The target is a bacterial DUF4440 domain-containing protein.

Target sequence: MSGAGLPADAALAAGLEVLERALHAPAVRADPERLDALLDEDFSEIGSSGQCYGRDAALQEIPLERAQVLIESEQYAVWLLADGLAQVRYRSRHYLDGQPQGWVLRSSLWRRHGDGWRMLFHQGTPEAR

Starting antibody Fv, with each chain numbered sequentially: VH: QVQLQHSGGGLEQPGGSLRISCAASGFTFSDYGMSWVRQAPGKGLQWVSTILARRSEAHYADSVRGRFTVSRDTSKNMVYLQMNSLRVEDTALYYCVKFAYRADFWGQGTLVTVSS VL: DIQMTQSPATLSVSPGETVTLSCRASQSIGYILAWYRHKAGQAPMILVSGKNKRESGAPARFSGSGYGTEFTLTITSLQSEDFAVYYCLQRYIFPKTFGQGTKVEVK

Computed backbone of the complex, before any changes:
């Protein structure tokens, strides 16, 4: 899938994949302050169900999963869209109470924040079967 | 400016029903879970119910599960608490609450009295 | 359900004193706890949440500490508005539960 910008260099791509995967880790998802540090002040998302969510709902409600949601992800690609703005694309599958859900295509926007990055936007689209 | 305006309180008999309401303004209503907290006379605060933003999933205190139903209408920015099978111990000041990561907002409360 | 136990039940102190209030959870809640001040006739006011995040508008004299099952709220240099009832709330798991409260009153 071609992006609007340039492919990110290897160091940036690896770094952003690590950050994206951190948001999938149960220990991070259970910890509102770790989520707060990874989410941009203007964070928003469109879930794979088509529902829109804001930053506060993510910070308050994701931690309530308590390891009932596990995330598997693969096929990462990272694009630098502009100075301080990158896109991470991948696919993921959630396990809800041990039950595998379908694969979802993911797109996240990351914005530079100081010497690091925070997720500005996330969207999931169910993969065609 | 966040505002939470209560309505619907009053007096009811044991076994009766009452619906209390909370009108929200000053924020993107659909982005937040909404909660009910009550305080009975001479008692502390008790969480009653929450309806979540991300799934519209409802949760209840054990003492009200099966009798109370929390709901929301995002087109009207309203939160409701339907209270059925009322008991004397449900007598309390009921607060509508927007629990948030940074700061809560609480309504002024509405009094529900259950007595014969 | 997680039971929250506050101590002491009542604290009699003079203005300007420093006090520490305690809250104990019946099982670990990490740091997912909030402290409230509740004055009669007013809605509760959140003071501190998380590891010691002072909420917007809360005075600097309030600080929180704790992790797991043991938590404290410290109030330095008590002011007239601080003579009130204080509650801890665990937000870790449903049902959310308040402690029974600590009343801070004038000696």

The structures and binding outcomes described here all come from a prediction model, and none has been measured.

The first variant combines H:Y101L in the heavy chain with L:Y92W in the light chain (target residues carry no prefix). H:Y101, in CDR-H3, lies against P32, D36 and L59, hydrogen bonds to D36, and reaches D56 through its backbone. L:Y92, in CDR-L3, rests on R66 and makes a backbone hydrogen bond to it. Predicted binding is greatly reduced, and the starting design remains the running best. The antibody can no longer be placed reliably on the target. Leucine lacks tyrosine's ring and hydroxyl, and tryptophan needs more room, so either edit could be responsible.

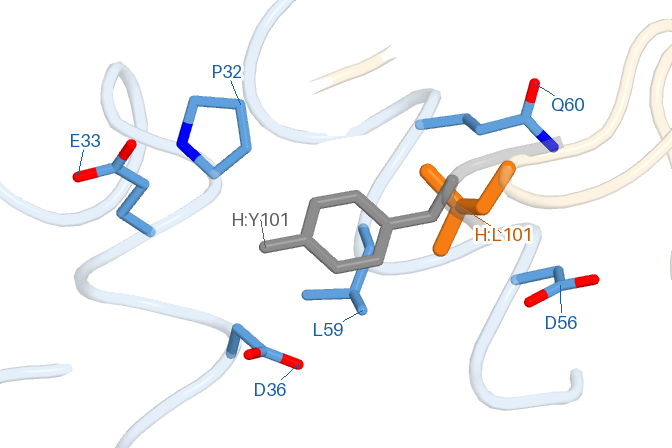
H:Y101L near target P32, D36, D56 and L59, with the old side chain in gray, the new one in orange and the target's residues in blue. Only one of the repeated predictions is pictured each time, with dashes for its possible hydrogen bonds; the description keeps to bonds found in a majority of the models.

Next, H:A53D is paired with H:Y101W. H:A53, in CDR-H2, hydrogen bonds to E61 through its backbone, and H:Y101 has the contacts just described. This is a far poorer predicted binder than the running best, and neither edit is kept. There is no dependable pose to inspect. An aspartate beside E61 may be repelled, and tryptophan may fit badly where tyrosine bonds to D36, but the two effects cannot be separated.

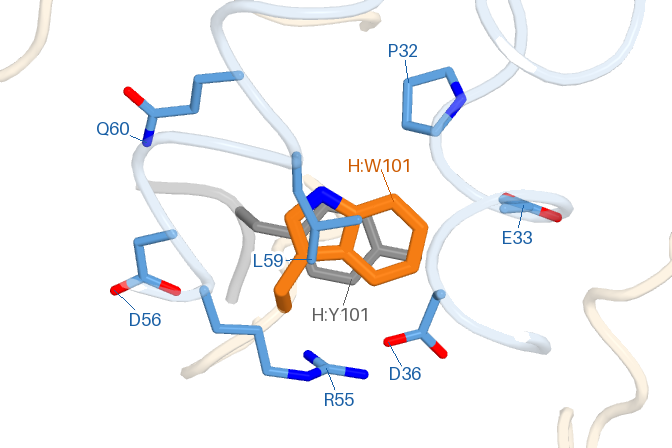
H:Y101W among target residues including P32, D36, D56 and L59.

L:Y92I, on its own, puts a branched aliphatic side chain in place of the ring that rests on R66. The modelled interaction gets much weaker, so the tyrosine stays. One edit here is enough to leave the binding position uncertain. A flat ring makes a good surface for an arginine to lie along, and isoleucine probably cannot supply the same fit.

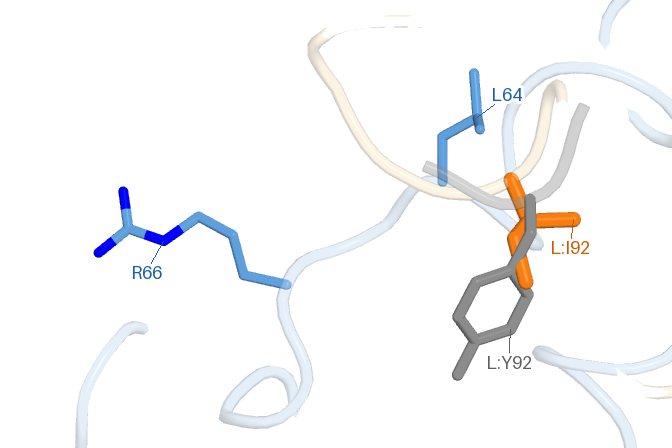
L:Y92I with target L64 and R66.

L:I32V removes one methyl group from a CDR-L1 residue that touches P32. Predicted binding is reduced, and the edit is dropped. Valine still meets P32, so the contacts offer no clear explanation, though the smaller side chain may cover the proline ring less completely.

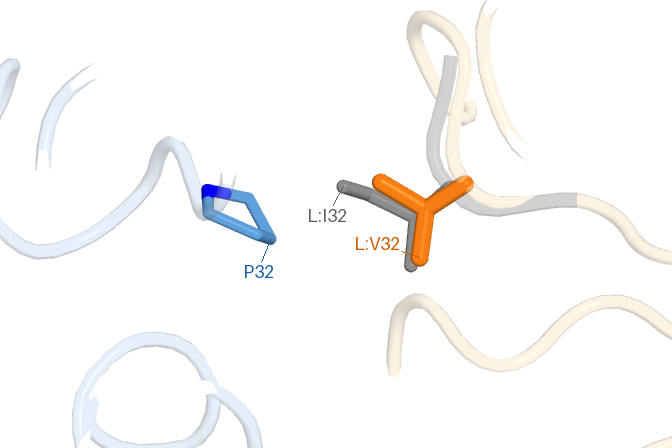
L:I32V beside target P32.

The next variant carries H:G33R and L:K51G. H:G33, in CDR-H1, only grazes E61, while L:K51, in CDR-L2, lies against E33 and bonds to it through its backbone. The result is a much poorer predicted binder, which leaves the starting design in place. No convincing complex emerges. Arginine may be too large for the space around the heavy-chain glycine, and losing the lysine removes a positive charge beside E33. Either or both could matter.

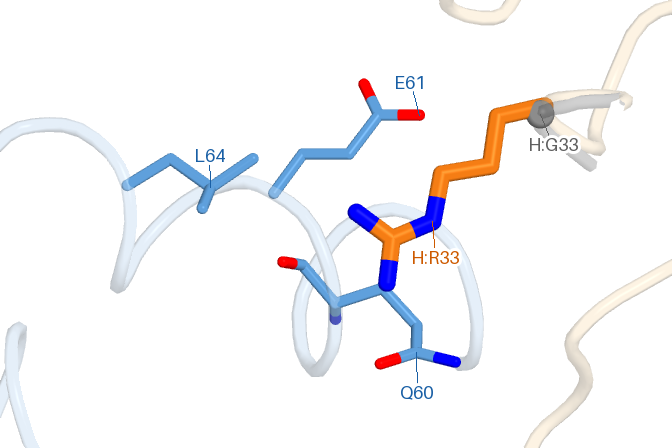
H:G33R, superimposed on the earlier design's pose, with target Q60, E61 and L64.

H:D31W and H:R55D are then made together. H:D31, in CDR-H1, touches only G54, and H:R55, in CDR-H2, has no lasting contact with the target. Predicted binding is improved, and the variant becomes the running best with both edits. The tryptophan spreads across S44, C52, Y53 and G54 on the target's strands, while H:D55 still has no steady partner. Nearby, H:R54 loses a salt bridge to E45, exchanges its backbone hydrogen bond to Y53 for a side-chain one, and comes close to the like charge of R29. H:L52 loses touch with L64, and L:K51 gains a salt bridge to E33. The broad indole plausibly suits the open surface beside a target glycine, but neither edit is tested alone, so the charge reversal at H:55 may also contribute.

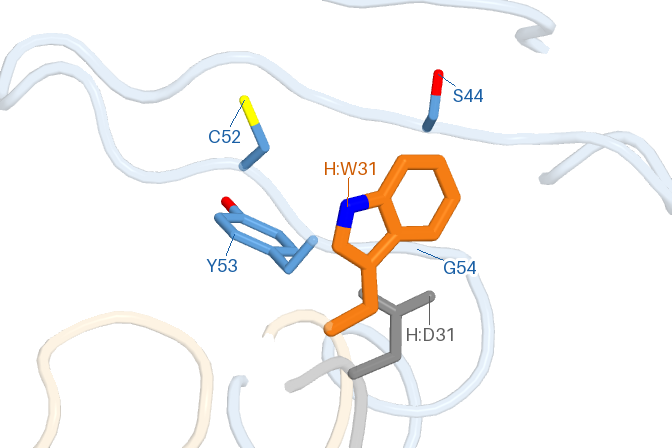
H:D31W with target S44, C52, Y53 and G54.

On this new background, H:R54Q changes a CDR-H2 arginine that lies along Y53, A57 and E61. It also hydrogen bonds to Y53, bonds to E61 through its backbone, forms a salt bridge with E65 and sits near R29. The modelled interaction gets far weaker, and the arginine is retained. With glutamine, the antibody has no well-defined position. Arginine's reach and its charge beside the target's glutamates probably outweigh any repulsion from R29.

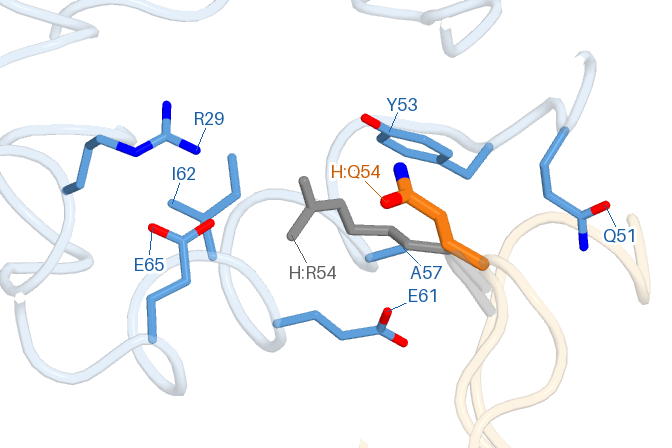
H:R54Q, overlaid on the earlier design's pose, with target residues including R29, Y53, E61 and E65.

H:F99K puts lysine at a CDR-H3 position where phenylalanine engages Q60 only through a backbone hydrogen bond. The variant is a poorer predicted binder than the running best and is set aside. The bond to Q60 survives, and H:Y101 gains a hydrogen bond to E33 as L:K51 loses its salt bridge there. These shifts do not clearly account for the result. A positive charge may simply be poorly accommodated at the base of this loop.

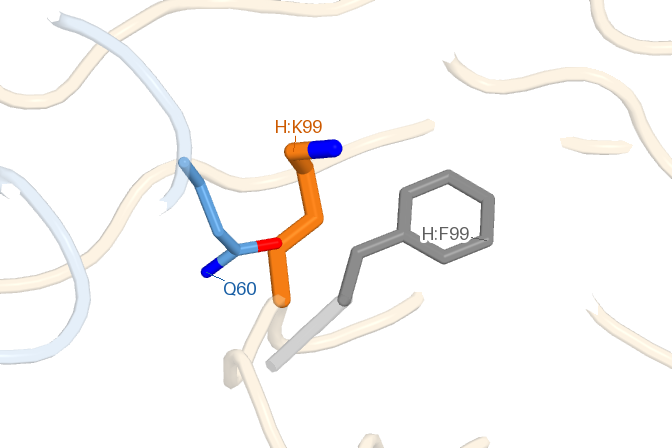
H:F99K beside target Q60.

L:Y92K replaces the CDR-L3 tyrosine, which in the running best lies against R66 and hydrogen bonds to it. Predicted binding is sharply reduced, so the edit is not carried forward. The lysine leaves R66 and only brushes L64. In the heavy chain, H:R54 loses its hydrogen bond to Y53 and H:Y101 its contact with P32. As with isoleucine, the missing ring is a likely cause, perhaps compounded here by a positive charge near R66.

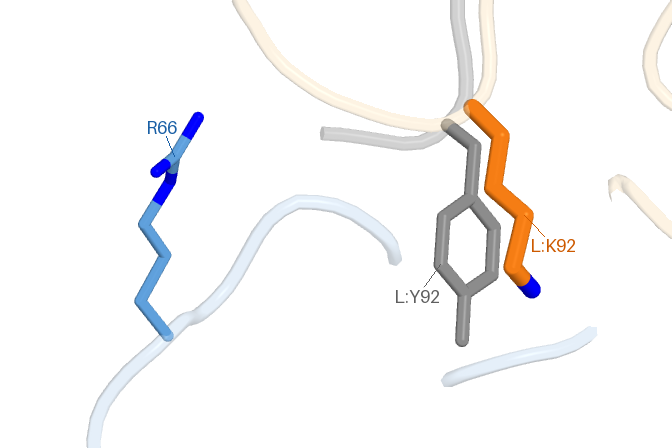
L:Y92K with target R66.

H:F99E introduces glutamate at the CDR-H3 position whose backbone bonds to Q60. The modelled interaction gets stronger, and this variant takes over as the running best. The glutamate side chain now hydrogen bonds to Q60, and the backbone of neighbouring H:A100 gains a bond to the same residue, although L:K51 loses its backbone bond to E33. A carboxylate readily accepts a hydrogen bond from a glutamine amide. Neither phenylalanine nor lysine makes a side-chain bond here, which probably explains the preference.

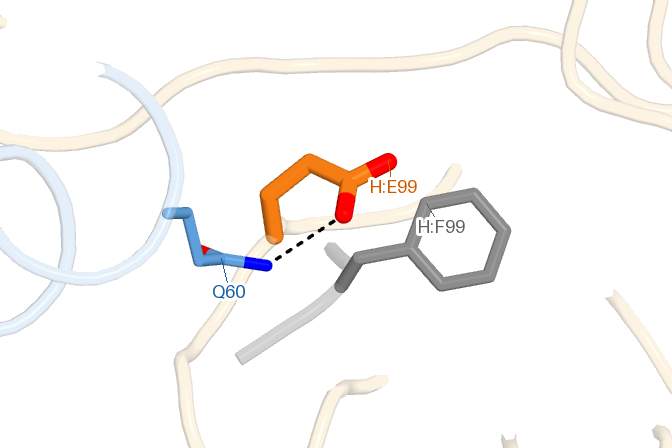
H:F99E beside target Q60.

The following variant joins H:L52I to H:E99K. H:L52, in CDR-H2, rests against E61, and H:E99 has its hydrogen bond to Q60. Predicted binding is reduced relative to the running best, and both edits are discarded. Isoleucine still touches E61, but the lysine makes only glancing contact with D56 and Q60. The H:A100 bond to Q60 and the H:R54 contact with A57 disappear, while H:Y101 picks up a contact with E33. A looser hold on Q60 is a reasonable explanation, and lysine has already done poorly at this position, but a cost from the isoleucine cannot be excluded.

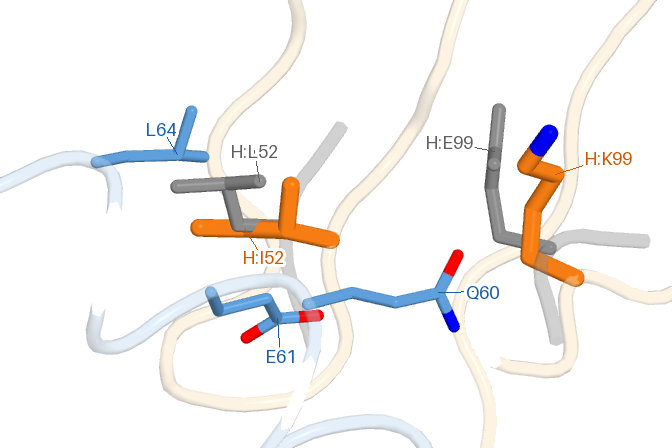
H:L52I and H:E99K with target Q60, E61 and L64.

H:A100G takes the methyl group off a CDR-H3 alanine that touches D56 and bonds to Q60 through its backbone. This is a better predicted binder, and it becomes the running best. Glycine keeps the Q60 bond and gives up the D56 contact. Elsewhere, H:W31 gains a hydrogen bond between its own backbone and that of G54, and H:L52 regains L64, while H:R54 loses A57 and H:Y101 loses its backbone bond to D56. The smaller, more flexible residue may let the heavy-chain loops settle more comfortably, since the new contacts all lie away from the edit.

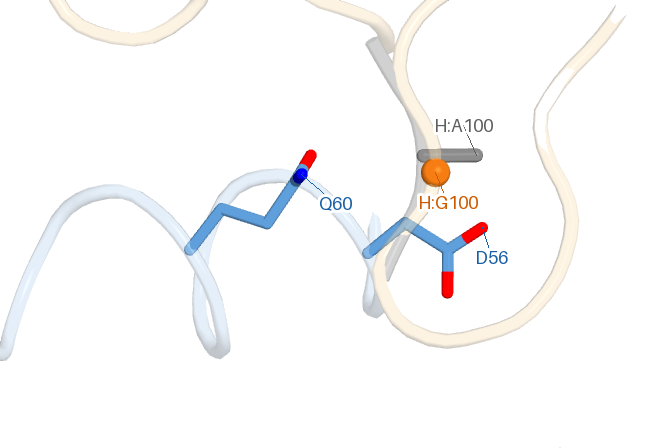
H:A100G with target D56 and Q60.

L:G50D adds an acidic side chain in CDR-L2, where the glycine sits just within reach of E33. The modelled interaction becomes much weaker, so the glycine is kept. The aspartate finds no stable partner, and L:Y31, in CDR-L1, loses its packing against D31 and P32 along with its hydrogen bond to the backbone of E33. H:R54 recovers A57 and H:Y101 its bond to D56, evidently without making up the difference. Added bulk and negative charge near the target's D31 and E33 probably disturb the way the light chain sits on this patch.

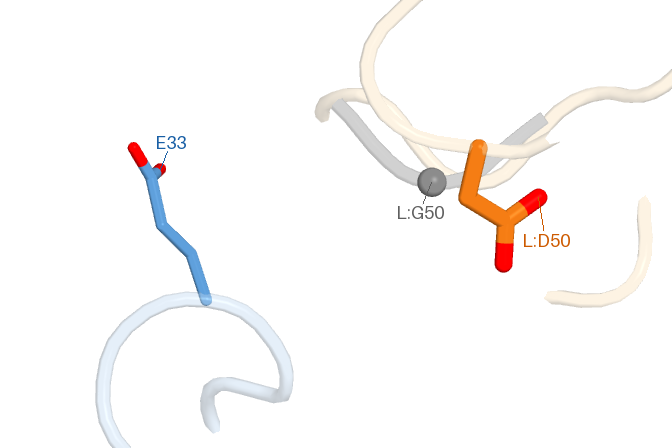
L:G50D near target E33.

L:Y92E places glutamate where the tyrosine rests on R66 and makes a backbone bond to it. Predicted binding is reduced, and the running best stands. One might expect a salt bridge to R66, but none appears, and the glutamate merely skims L64. Taken with the isoleucine and lysine variants, this suggests that the site depends on tyrosine's shape and packing, which a complementary charge does not replace.

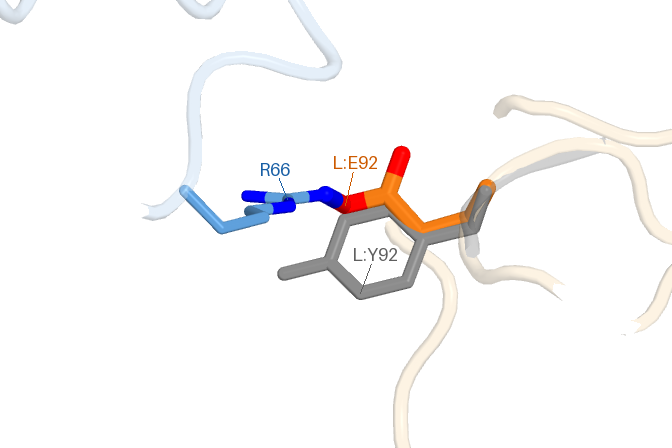
L:Y92E with target R66.

H:Y32R exchanges a CDR-H1 tyrosine lying against D56 for arginine. The variant is a far poorer predicted binder than the running best and is not kept. Arginine preserves the contact with D56 and even adds a salt bridge, but H:W31 loses its backbone bond to G54 and H:L52 loses L64. These are the two contacts gained with H:A100G. The tyrosine may help position the heavy-chain loops, a role that one extra ion pair would not make up for.

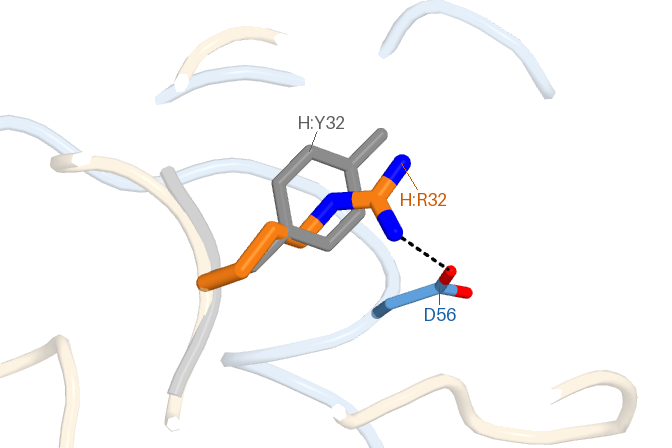
H:Y32R beside target D56.

The best design overall carries H:D31W, H:R55D, H:F99E and H:A100G, with the light chain unchanged. It is a far better predicted binder than the starting antibody, and its interface is modelled with confidence.

Final sequence: VH: QVQLQHSGGGLEQPGGSLRISCAASGFTFSWYGMSWVRQAPGKGLQWVSTILARDSEAHYADSVRGRFTVSRDTSKNMVYLQMNSLRVEDTALYYCVKEGYRADFWGQGTLVTVSS VL: DIQMTQSPATLSVSPGETVTLSCRASQSIGYILAWYRHKAGQAPMILVSGKNKRESGAPARFSGSGYGTEFTLTITSLQSEDFAVYYCLQRYIFPKTFGQGTKVEVK

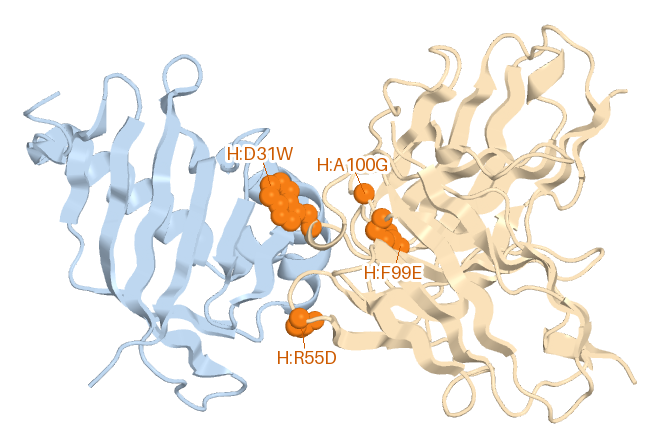
The whole final complex, with the target in pale blue, the binder in pale orange and the side chains that differ from the start as orange spheres.

Against this target, the predictions favor a heavy chain that covers the strand surface around C52 to G54 while holding the helical residues around Q60 and E61. That means tryptophan at H:31, tested only together with aspartate at H:55, and tyrosine at H:32 against D56. It also means a long, positive arginine at H:54 along Y53, E61 and I62, supported by H:L52 on E61 and L64 and by the H:A53 backbone on E61. At Q60, the preferred arrangement is a hydrogen-bond-accepting glutamate at H:99 followed by glycine at H:100. H:Y101 spans P32, D56, L59 and Q60 and bonds to E33, and it appears worth keeping, although it is only ever replaced alongside another edit. H:R102 forms salt bridges with E33 and D36, but no variant tests it.

In the light chain, the predictions favor tyrosine at L:92 against R66, isoleucine over valine at L:32 against P32, and an undisturbed L:Y31 across target residues 31 to 33, with glycine left at L:50. L:K51 on E33 and L:F94 on L64 complete the modelled interface, though their individual contributions are unknown. The changes to avoid are an aspartate at L:50 beside the target's acidic patch, lysine at H:99, a shorter neutral residue at H:54, and trading the tyrosine at H:32 or L:92 for a charged side chain, even when the opposite charge lies directly across the interface.